# Varying a minibinder against Zinc finger SWIM domain-containing protein 7

The target, Zinc finger SWIM domain-containing protein 7: MGSSLVSVAEQLLKDLQRTYSEIKQIPDDLLIALRFVFGPCALQALDLVDQHSVTCVSSPSGRKAFQVLGGSGRLYTCFTSCHYCPCPAFSFTVLRRNESLMCKHLLAVILSQAMGLCQQEQVSDQQMTHILSRQPEAST

The starting design, an 88-residue minibinder: NPNSAGSYNPAIVQIFKNAAQLLGEIEKKKGIPPPEEYDEEIEEKLEKIAKGQIPLSELLAALKKMSPQDRAKLRVAAERLLEKIENQ

In silico complex, binder last:
């Protein structure tokens, strides 16, 4: 996809990864660009990152999932490979994707990975199967 | 494409909404006065960006070099373009 938006988002994430690895801070210019591209949820996503709310869960079979602890205490299992999060904001984004690029939970996963702040957790294959089968109620 | 002249990229339109909101917040917080003159060239560039004729990356690169007064002109241009789009 030759969309200028995807290229800009990818370049912003590369700039974030490089800058954060060097100075452990996000310069104001980069923060402004993130808010332009991703909107107000960029700050909410960064709050989740600062709270260490994003965990990459992996198992010996090589399965991975991302769990985000929301401000309400709810745990959302997100998948970056298919741009999926079970939260209500993501459901609205799927229906009206022209109004938002992604929800704060999925963005927090992406930012945590770029900044090297994603918590790491190993679980058994049985636990992973349980995590993957216990999707939060999309209907709620 | 013959009929794409009025076709806007919805994701870029959303970015302009985000930009207008953010720049307005900064202007209010820092006490930046509203621009005295409207810059039609900025609105025209934004429209070309929304139609995919100019890359969005050019705007973001230019933003780093803009004064607070130039950023306020950008906000006004974004708001005017967004109003134009809503009336189509």
């Amino acid at each position: 996809m030759g969309s200028s938006l995807v290229s800009v988002a990818e370049q912003l994430l590369k700039d974030l990864q490089r800058t954060y690895s060097e100075i452990k801070q996000i310069p104001d210019d980069l923060l402004i660009a993130l808010r332009f591209v991703f909107g107000p949820c960029a700050l909410q996503a960064l709050d989740l990152v600062d709270q260490h709310s994003v965990t990459c869960v992996s198992s010996p079979s090589g399965r991975k999932a991302f769990q985000v602890l929301g401000g309400s205490g709810r745990l959302y299992t997100c998948f970056t490979s298919c741009h999926y999060c079970p939260c209500p904001a993501f459901s609205f984004t799927v229906l009206r994707r022209n109004e938002s690029l992604m929800c704060k939970h999925l963005l927090a996963v992406i930012l945590s990975q770029a900044m090297g702040l994603c918590q790491q957790e190993q679980v058994s294959d049985q636990q992973m199967t349980h995590i993957l089968s216990r999707q939060p109620e999309a209907s709620t | 494409n013959p009929n794409s002249a009025g076709s806007y990229n919805p994701a870029i339109v959303q970015i302009f909404k985000n930009a207008a909101q953010l720049l307005g917040e900064i202007e209010k917080k820092k006490g930046i006065p509203p621009p005295e003159e409207y810059d039609e060239e900025i609105e025209e560039k934004l429209e070309k960006i929304a139609k995919g004729q100019i890359p969005l990356s050019e705007l973001l690169a230019a933003l780093k070099k803009m004064s607070p007064q130039d950023r306020a002109k950008l906000r006004v241009a974004a708001e005017r373009l967004l109003e134009k789009i809503e009336n189509q």

All structures here are computer models, and every effect on binding is predicted from them, not measured.

The site is a largely helical surface around the target's Phe36. In the starting design, Ile15, Ala19, Leu22 and Leu23 on binder helix 1 gather around this aromatic residue, along with Leu63 on helix 3. The target's Leu5, Val8, Ile32 and Val37 extend the nonpolar patch. Helix 1 also makes polar contacts: Asn18 hydrogen-bonds to the backbone of Phe36, and Glu25 forms a salt bridge with the target's Arg35.

Each variant is made from the running best and compared with it, beginning with the starting design.

## 1. A19M

A19M leaves predicted binding about the same. The binder's Ala19 rests against the target's Phe36, and methionine does likewise. Its longer, flexible side chain seems to find room but reaches no new partner, and alanine stays.

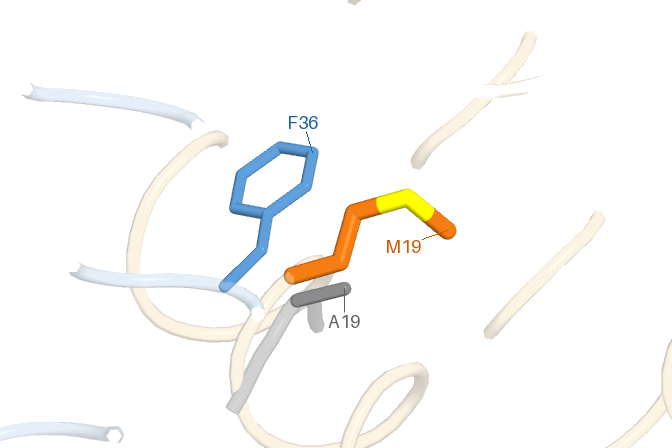
The A19M change beside target Phe36, with the old side chain in gray, the new one in orange and the target in blue. In every panel, a dashed line is a polar contact in that particular model; the discussion ignores those that don't recur across predictions.

## 2. A19F

A19F is predicted to weaken binding. Where alanine sat against the target's Phe36, the new contacts cannot be read, because the variant has no reliable modelled placement. Since methionine is tolerated here, the likely difficulty is the width and rigidity of the ring more than size alone. The change is dropped.

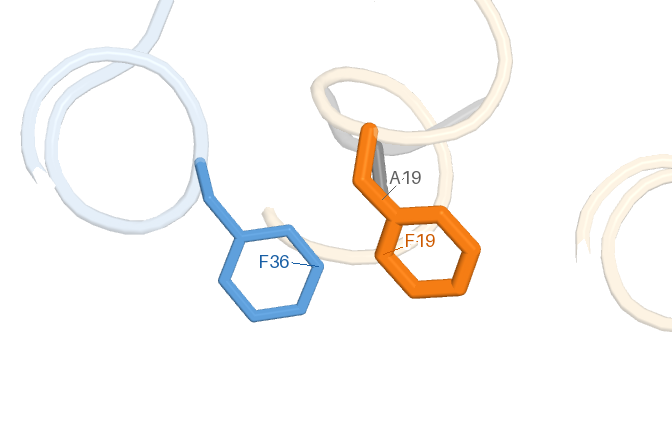
The A19F change, shown with target Phe36.

## 3. Q14K and L23V

Together, Q14K and L23V rank far worse. In the running best, the binder's Gln14 only grazes target Asn98 and Glu99, while Leu23 lies against target Phe36. The variant settles into no convincing arrangement on the target. Valine may be too short to stand in for leucine, but the effects of the two changes cannot be separated, and neither is kept.

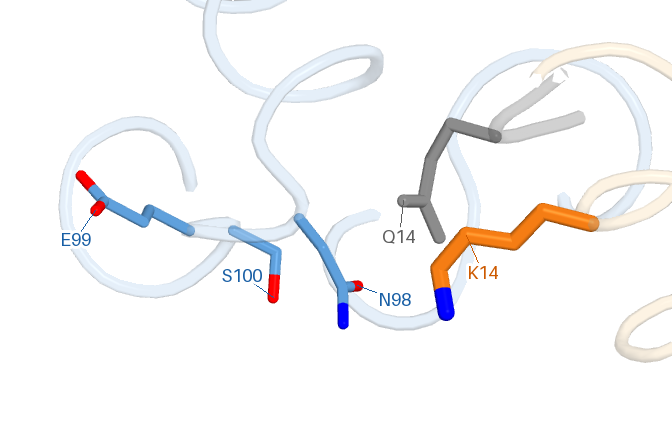
The Q14K change near target Asn98, Glu99 and Ser100.

## 4. N18M

With N18M, the design is predicted to bind far worse. The binder's Asn18 fits against target Phe36 and Gly39 and hydrogen-bonds to the Phe36 backbone. A methionine side chain cannot donate a hydrogen bond, so losing that anchor is a plausible cause, although the new complex is too uncertain to show it. Asn18 remains.

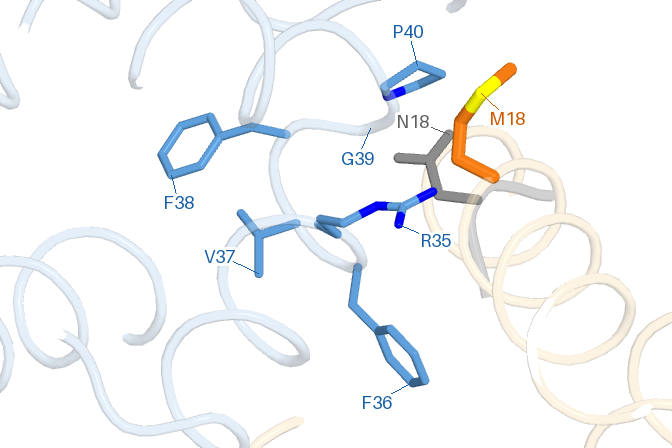
The N18M change, overlaid on the earlier design's pose, with target residues Arg35 through Pro40.

## 5. A11M and I42L

The pair A11M and I42L is predicted to strengthen binding. On binder helix 1, Ala11 hardly reaches the target's Leu5, whereas Met11 lies against both Leu5 and Leu95. A long nonpolar side chain is well suited to bridging a gap to leucines. Binder position 42, on helix 2, has no lasting contact with the target before or after.

The contacts point to Met11, but neither change is tested alone, so the gain belongs to the pair. Both enter the running best.

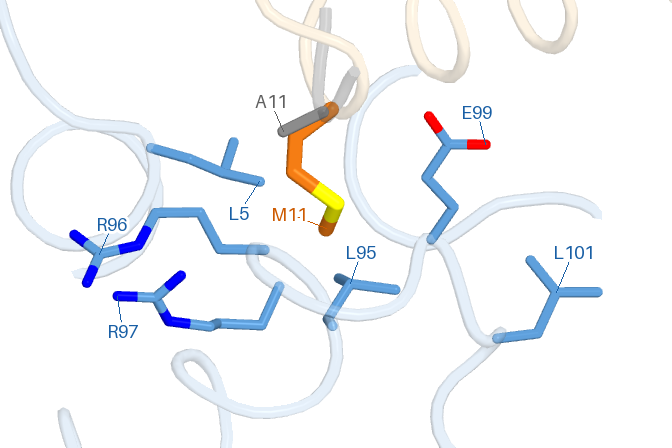
The A11M change among target Leu5, Leu95, Arg96, Arg97, Glu99 and Leu101.

## 6. I15V

I15V ranks far better and is carried forward. Ile15, on binder helix 1, touches the target's Leu5, Phe36 and Val37. Valine keeps Leu5 and Phe36 and gives up Val37, so added contact does not explain the gain.

Both side chains are nonpolar and branch at the beta carbon, but valine is one carbon smaller. One reading is that isoleucine overfills this spot and valine lets the helix sit more comfortably.

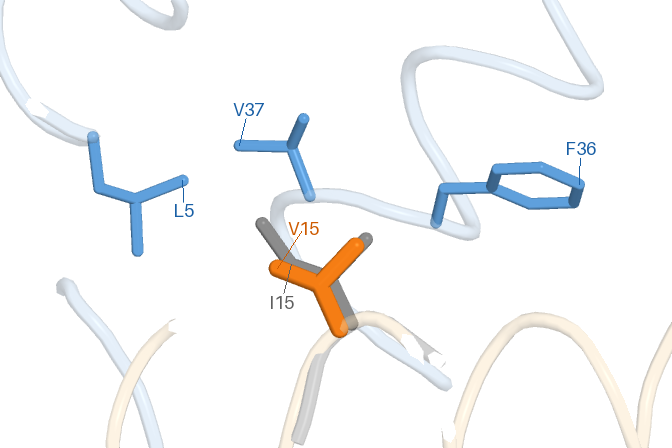
The I15V change with target Leu5, Phe36 and Val37.

## 7. L23Y

Predicted binding weakens sharply with L23Y. The binder's Leu23 meets the target's Phe36, but tyrosine meets Ile32 instead. The effect spreads along the binder: Leu22 also loses Phe36, while Leu60 comes against target Val8 and Phe36. This suggests that the large, polar-tipped ring disturbs how helix 1 sits, and that the new packing from helix 3 does not compensate. The running best keeps Leu23.

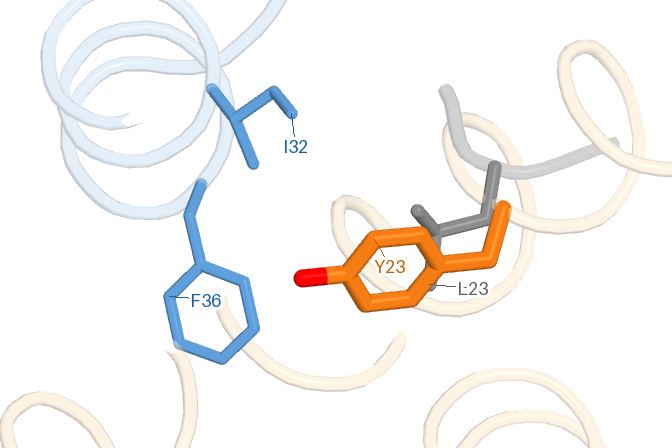
The L23Y change next to target Ile32 and Phe36.

## 8. Q14H

The Q14H variant ranks worse and is set aside. The binder's Gln14 just brushes Glu99 in a target loop, and histidine presses against it more fully. The contacts do not explain the loss, though a ring that shields a carboxylate from water without hydrogen-bonding to it could carry a cost.

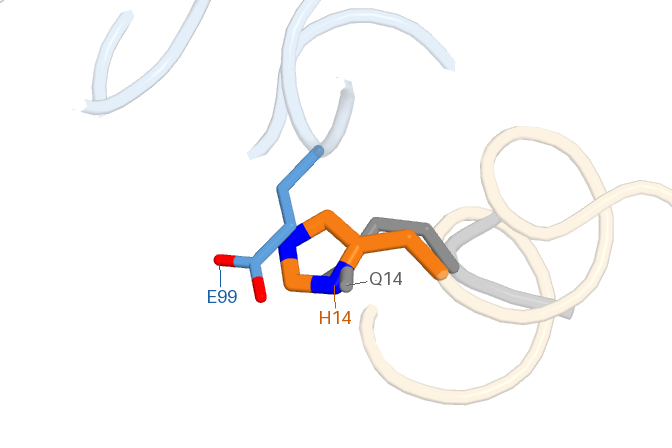
The Q14H change alongside target Glu99.

## 9. L22V

With L22V, the design is predicted to bind better. The binder's Leu22 spans target Ile32, Arg35 and Phe36, and valine retains Arg35 and Phe36 while letting go of Ile32. Near the beginning of the same helix, Met11 gains contact with the target's Ser100.

As at position 15, a smaller nonpolar side chain may let helix 1 seat itself better, even though valine is generally less at home in a helix than leucine. Val22 joins the running best.

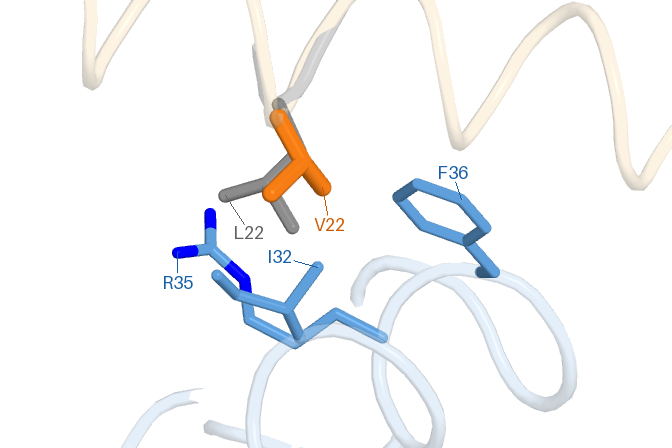
The L22V change with target Ile32, Arg35 and Phe36.

## 10. A19M and K64Y

Combining A19M with K64Y makes no appreciable difference to predicted binding. Methionine at binder position 19 again keeps the contact that alanine has with target Phe36. On binder helix 3, Lys64 scarcely reaches the target's Asp29, while tyrosine leans on it. An aromatic ring may have little to gain against a charged aspartate. Neither change is adopted.

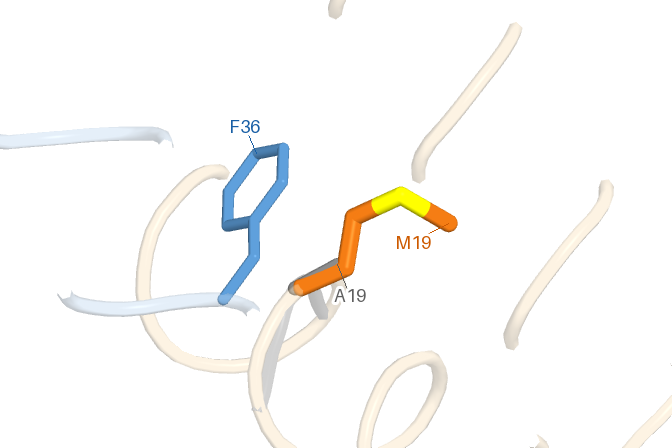
The A19M change in this variant, beside target Phe36.

## 11. N9D

N9D ranks level with the running best. Asn9 lies in a binder loop with no persistent target contact, and aspartate only skims the target's Gly2. The binder's Met11 loses target Ser100, with no evident net cost. Position 9 seems too peripheral for the added negative charge to matter, and asparagine stays.

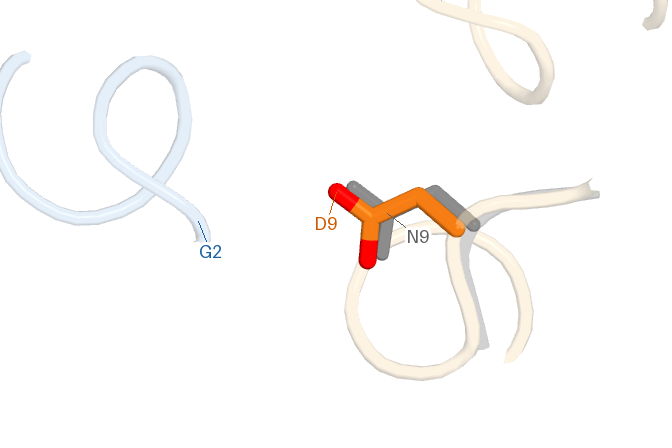
The N9D change near target Gly2.

## 12. L63I

Predicted binding is essentially unchanged by L63I. On binder helix 3, leucine and its isomer isoleucine both contact the target's Phe36. This side of the interface appears to accept nonpolar bulk whichever way it branches. The change is not carried forward.

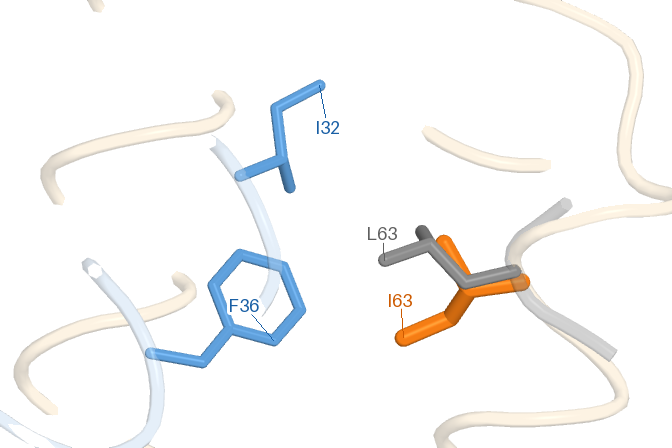
The L63I change, shown with target Ile32 and Phe36.

## 13. L63F

The L63F variant ranks about the same as the running best. Phenylalanine preserves leucine's contact with target Phe36 and adds Ile32. Elsewhere on binder helix 3, Leu56 picks up target Leu5, and Leu60 closes on target Val8 and Phe36. Position 63 apparently has room for a ring, but the broader contact brings no predicted advantage, so Leu63 remains.

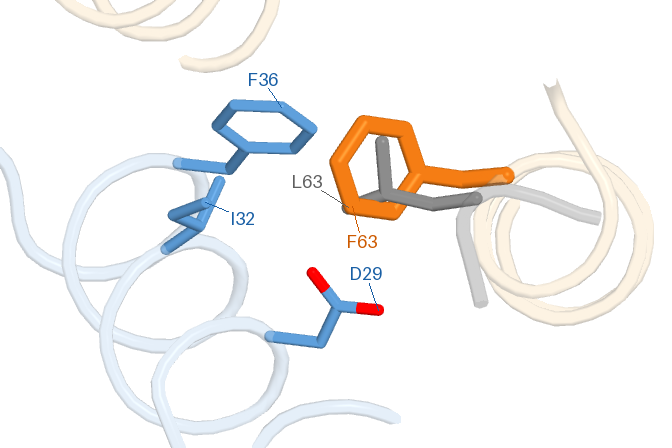
The L63F change with target Asp29, Ile32 and Phe36.

## 14. L60M

L60M is predicted to be neutral for binding. The binder's Leu60 hovers at the edge of contact with target Val8, Leu12, Phe36 and Val37, while methionine settles against Val8, Ala33 and Phe36. The binder's Leu56 also gains target Leu5, and Met11 loses target Ser100. These shifts may offset one another, or extra packing from helix 3 may simply count for little. The running best is unchanged.

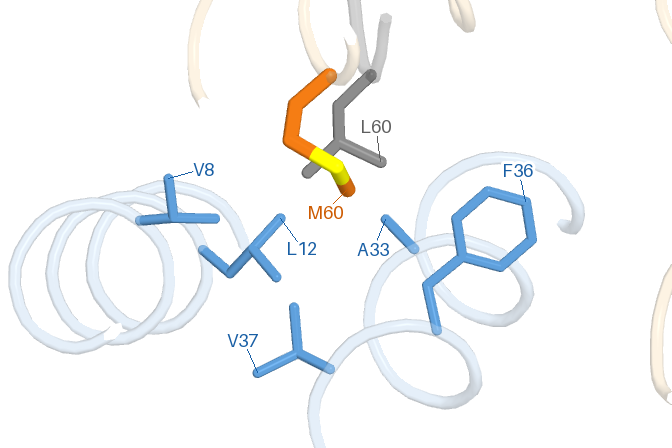
The L60M change among target Val8, Leu12, Ala33, Phe36 and Val37.

## 15. M11Y and A19F

M11Y together with A19F is predicted to weaken binding greatly. In the running best, the binder's Met11 nestles among target Leu5, Asn98, Ser100 and Leu101. Tyrosine keeps Leu5 and Asn98 and adds Arg97, hydrogen-bonding to its backbone, but loses Ser100 and Leu101. The binder's Phe19 touches target Phe36, as alanine does.

A19F ranks worse by itself in the starting design, so it probably contributes here, while the share due to Tyr11 is unknown. Both changes are discarded.

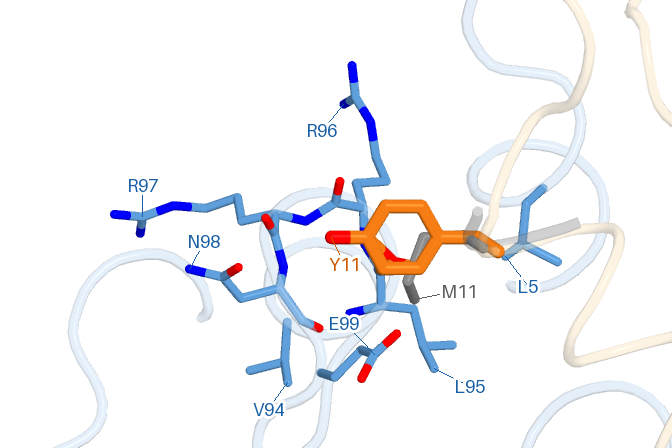
The M11Y change with target Leu5 and residues Val94 through Glu99.

## 16. M11K and L23F

The variant carrying M11K and L23F ranks worse. Lysine at binder position 11 holds on to target Leu5 but loses methionine's contacts with Asn98, Ser100 and Leu101, perhaps because its charged tip prefers water. At binder position 23, phenylalanine keeps target Phe36 and adds Ile32. The lost loop contacts, crowding by the ring or both could be responsible, and neither change is kept.

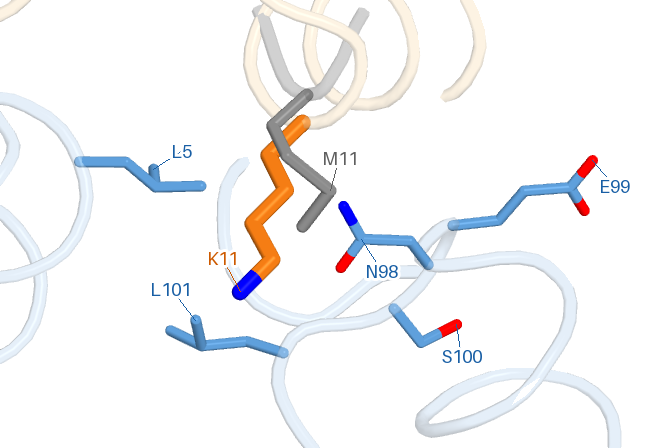
The M11K change near target Leu5, Asn98, Glu99, Ser100 and Leu101.

## The overall best design

The best design is variant 9, which carries A11M, I15V, L22V and I42L. It ranks far better than the starting design, and its interface is modelled with confidence.

Its sequence: NPNSAGSYNPMIVQVFKNAAQVLGEIEKKKGIPPPEEYDEELEEKLEKIAKGQIPLSELLAALKKMSPQDRAKLRVAAERLLEKIENQ

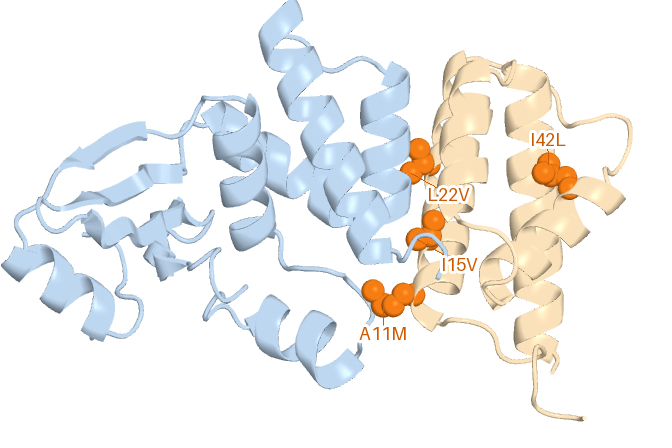
The whole final complex, with the target in pale blue, the binder in pale orange and the side chains that differ from the start as orange spheres.

## What this target wants from a binder

The predictions favor a binder that encloses the target's Phe36 with modestly sized nonpolar side chains on helix 1. Valine is preferred to isoleucine at position 15 by a wide margin, and to leucine at 22. Alanine suffices at 19, where methionine is tolerated, and leucine is the best supported choice at 23. At 11, methionine reaches the target's Leu5 and the loop from Asn98 to Leu101, although its predicted gain comes in company with I42L.

Polar contacts frame this core. The binder's Asn18, with its hydrogen bond to the Phe36 backbone, is strongly favored over methionine. The final model also has salt bridges from binder Glu25 to target Arg35 and from binder Arg71 to target Asp29, plus a hydrogen bond from binder Ser57 to target Ser3. No variant tests these, nor the packing of binder Ile26 and Leu56 against target Ile32 and Val8, respectively.

Helix 3 is more permissive, accepting leucine or methionine at 60 and leucine, isoleucine or phenylalanine at 63 with similar predicted binding. On helix 1, the predictions argue against histidine at 14, methionine at 18, phenylalanine at 19 and tyrosine at 23. Tyrosine or lysine at 11, lysine at 14 and valine or phenylalanine at 23 are also suspect, though they appear only in paired changes. Around Phe36, the predictions favor a comfortable fit over added bulk.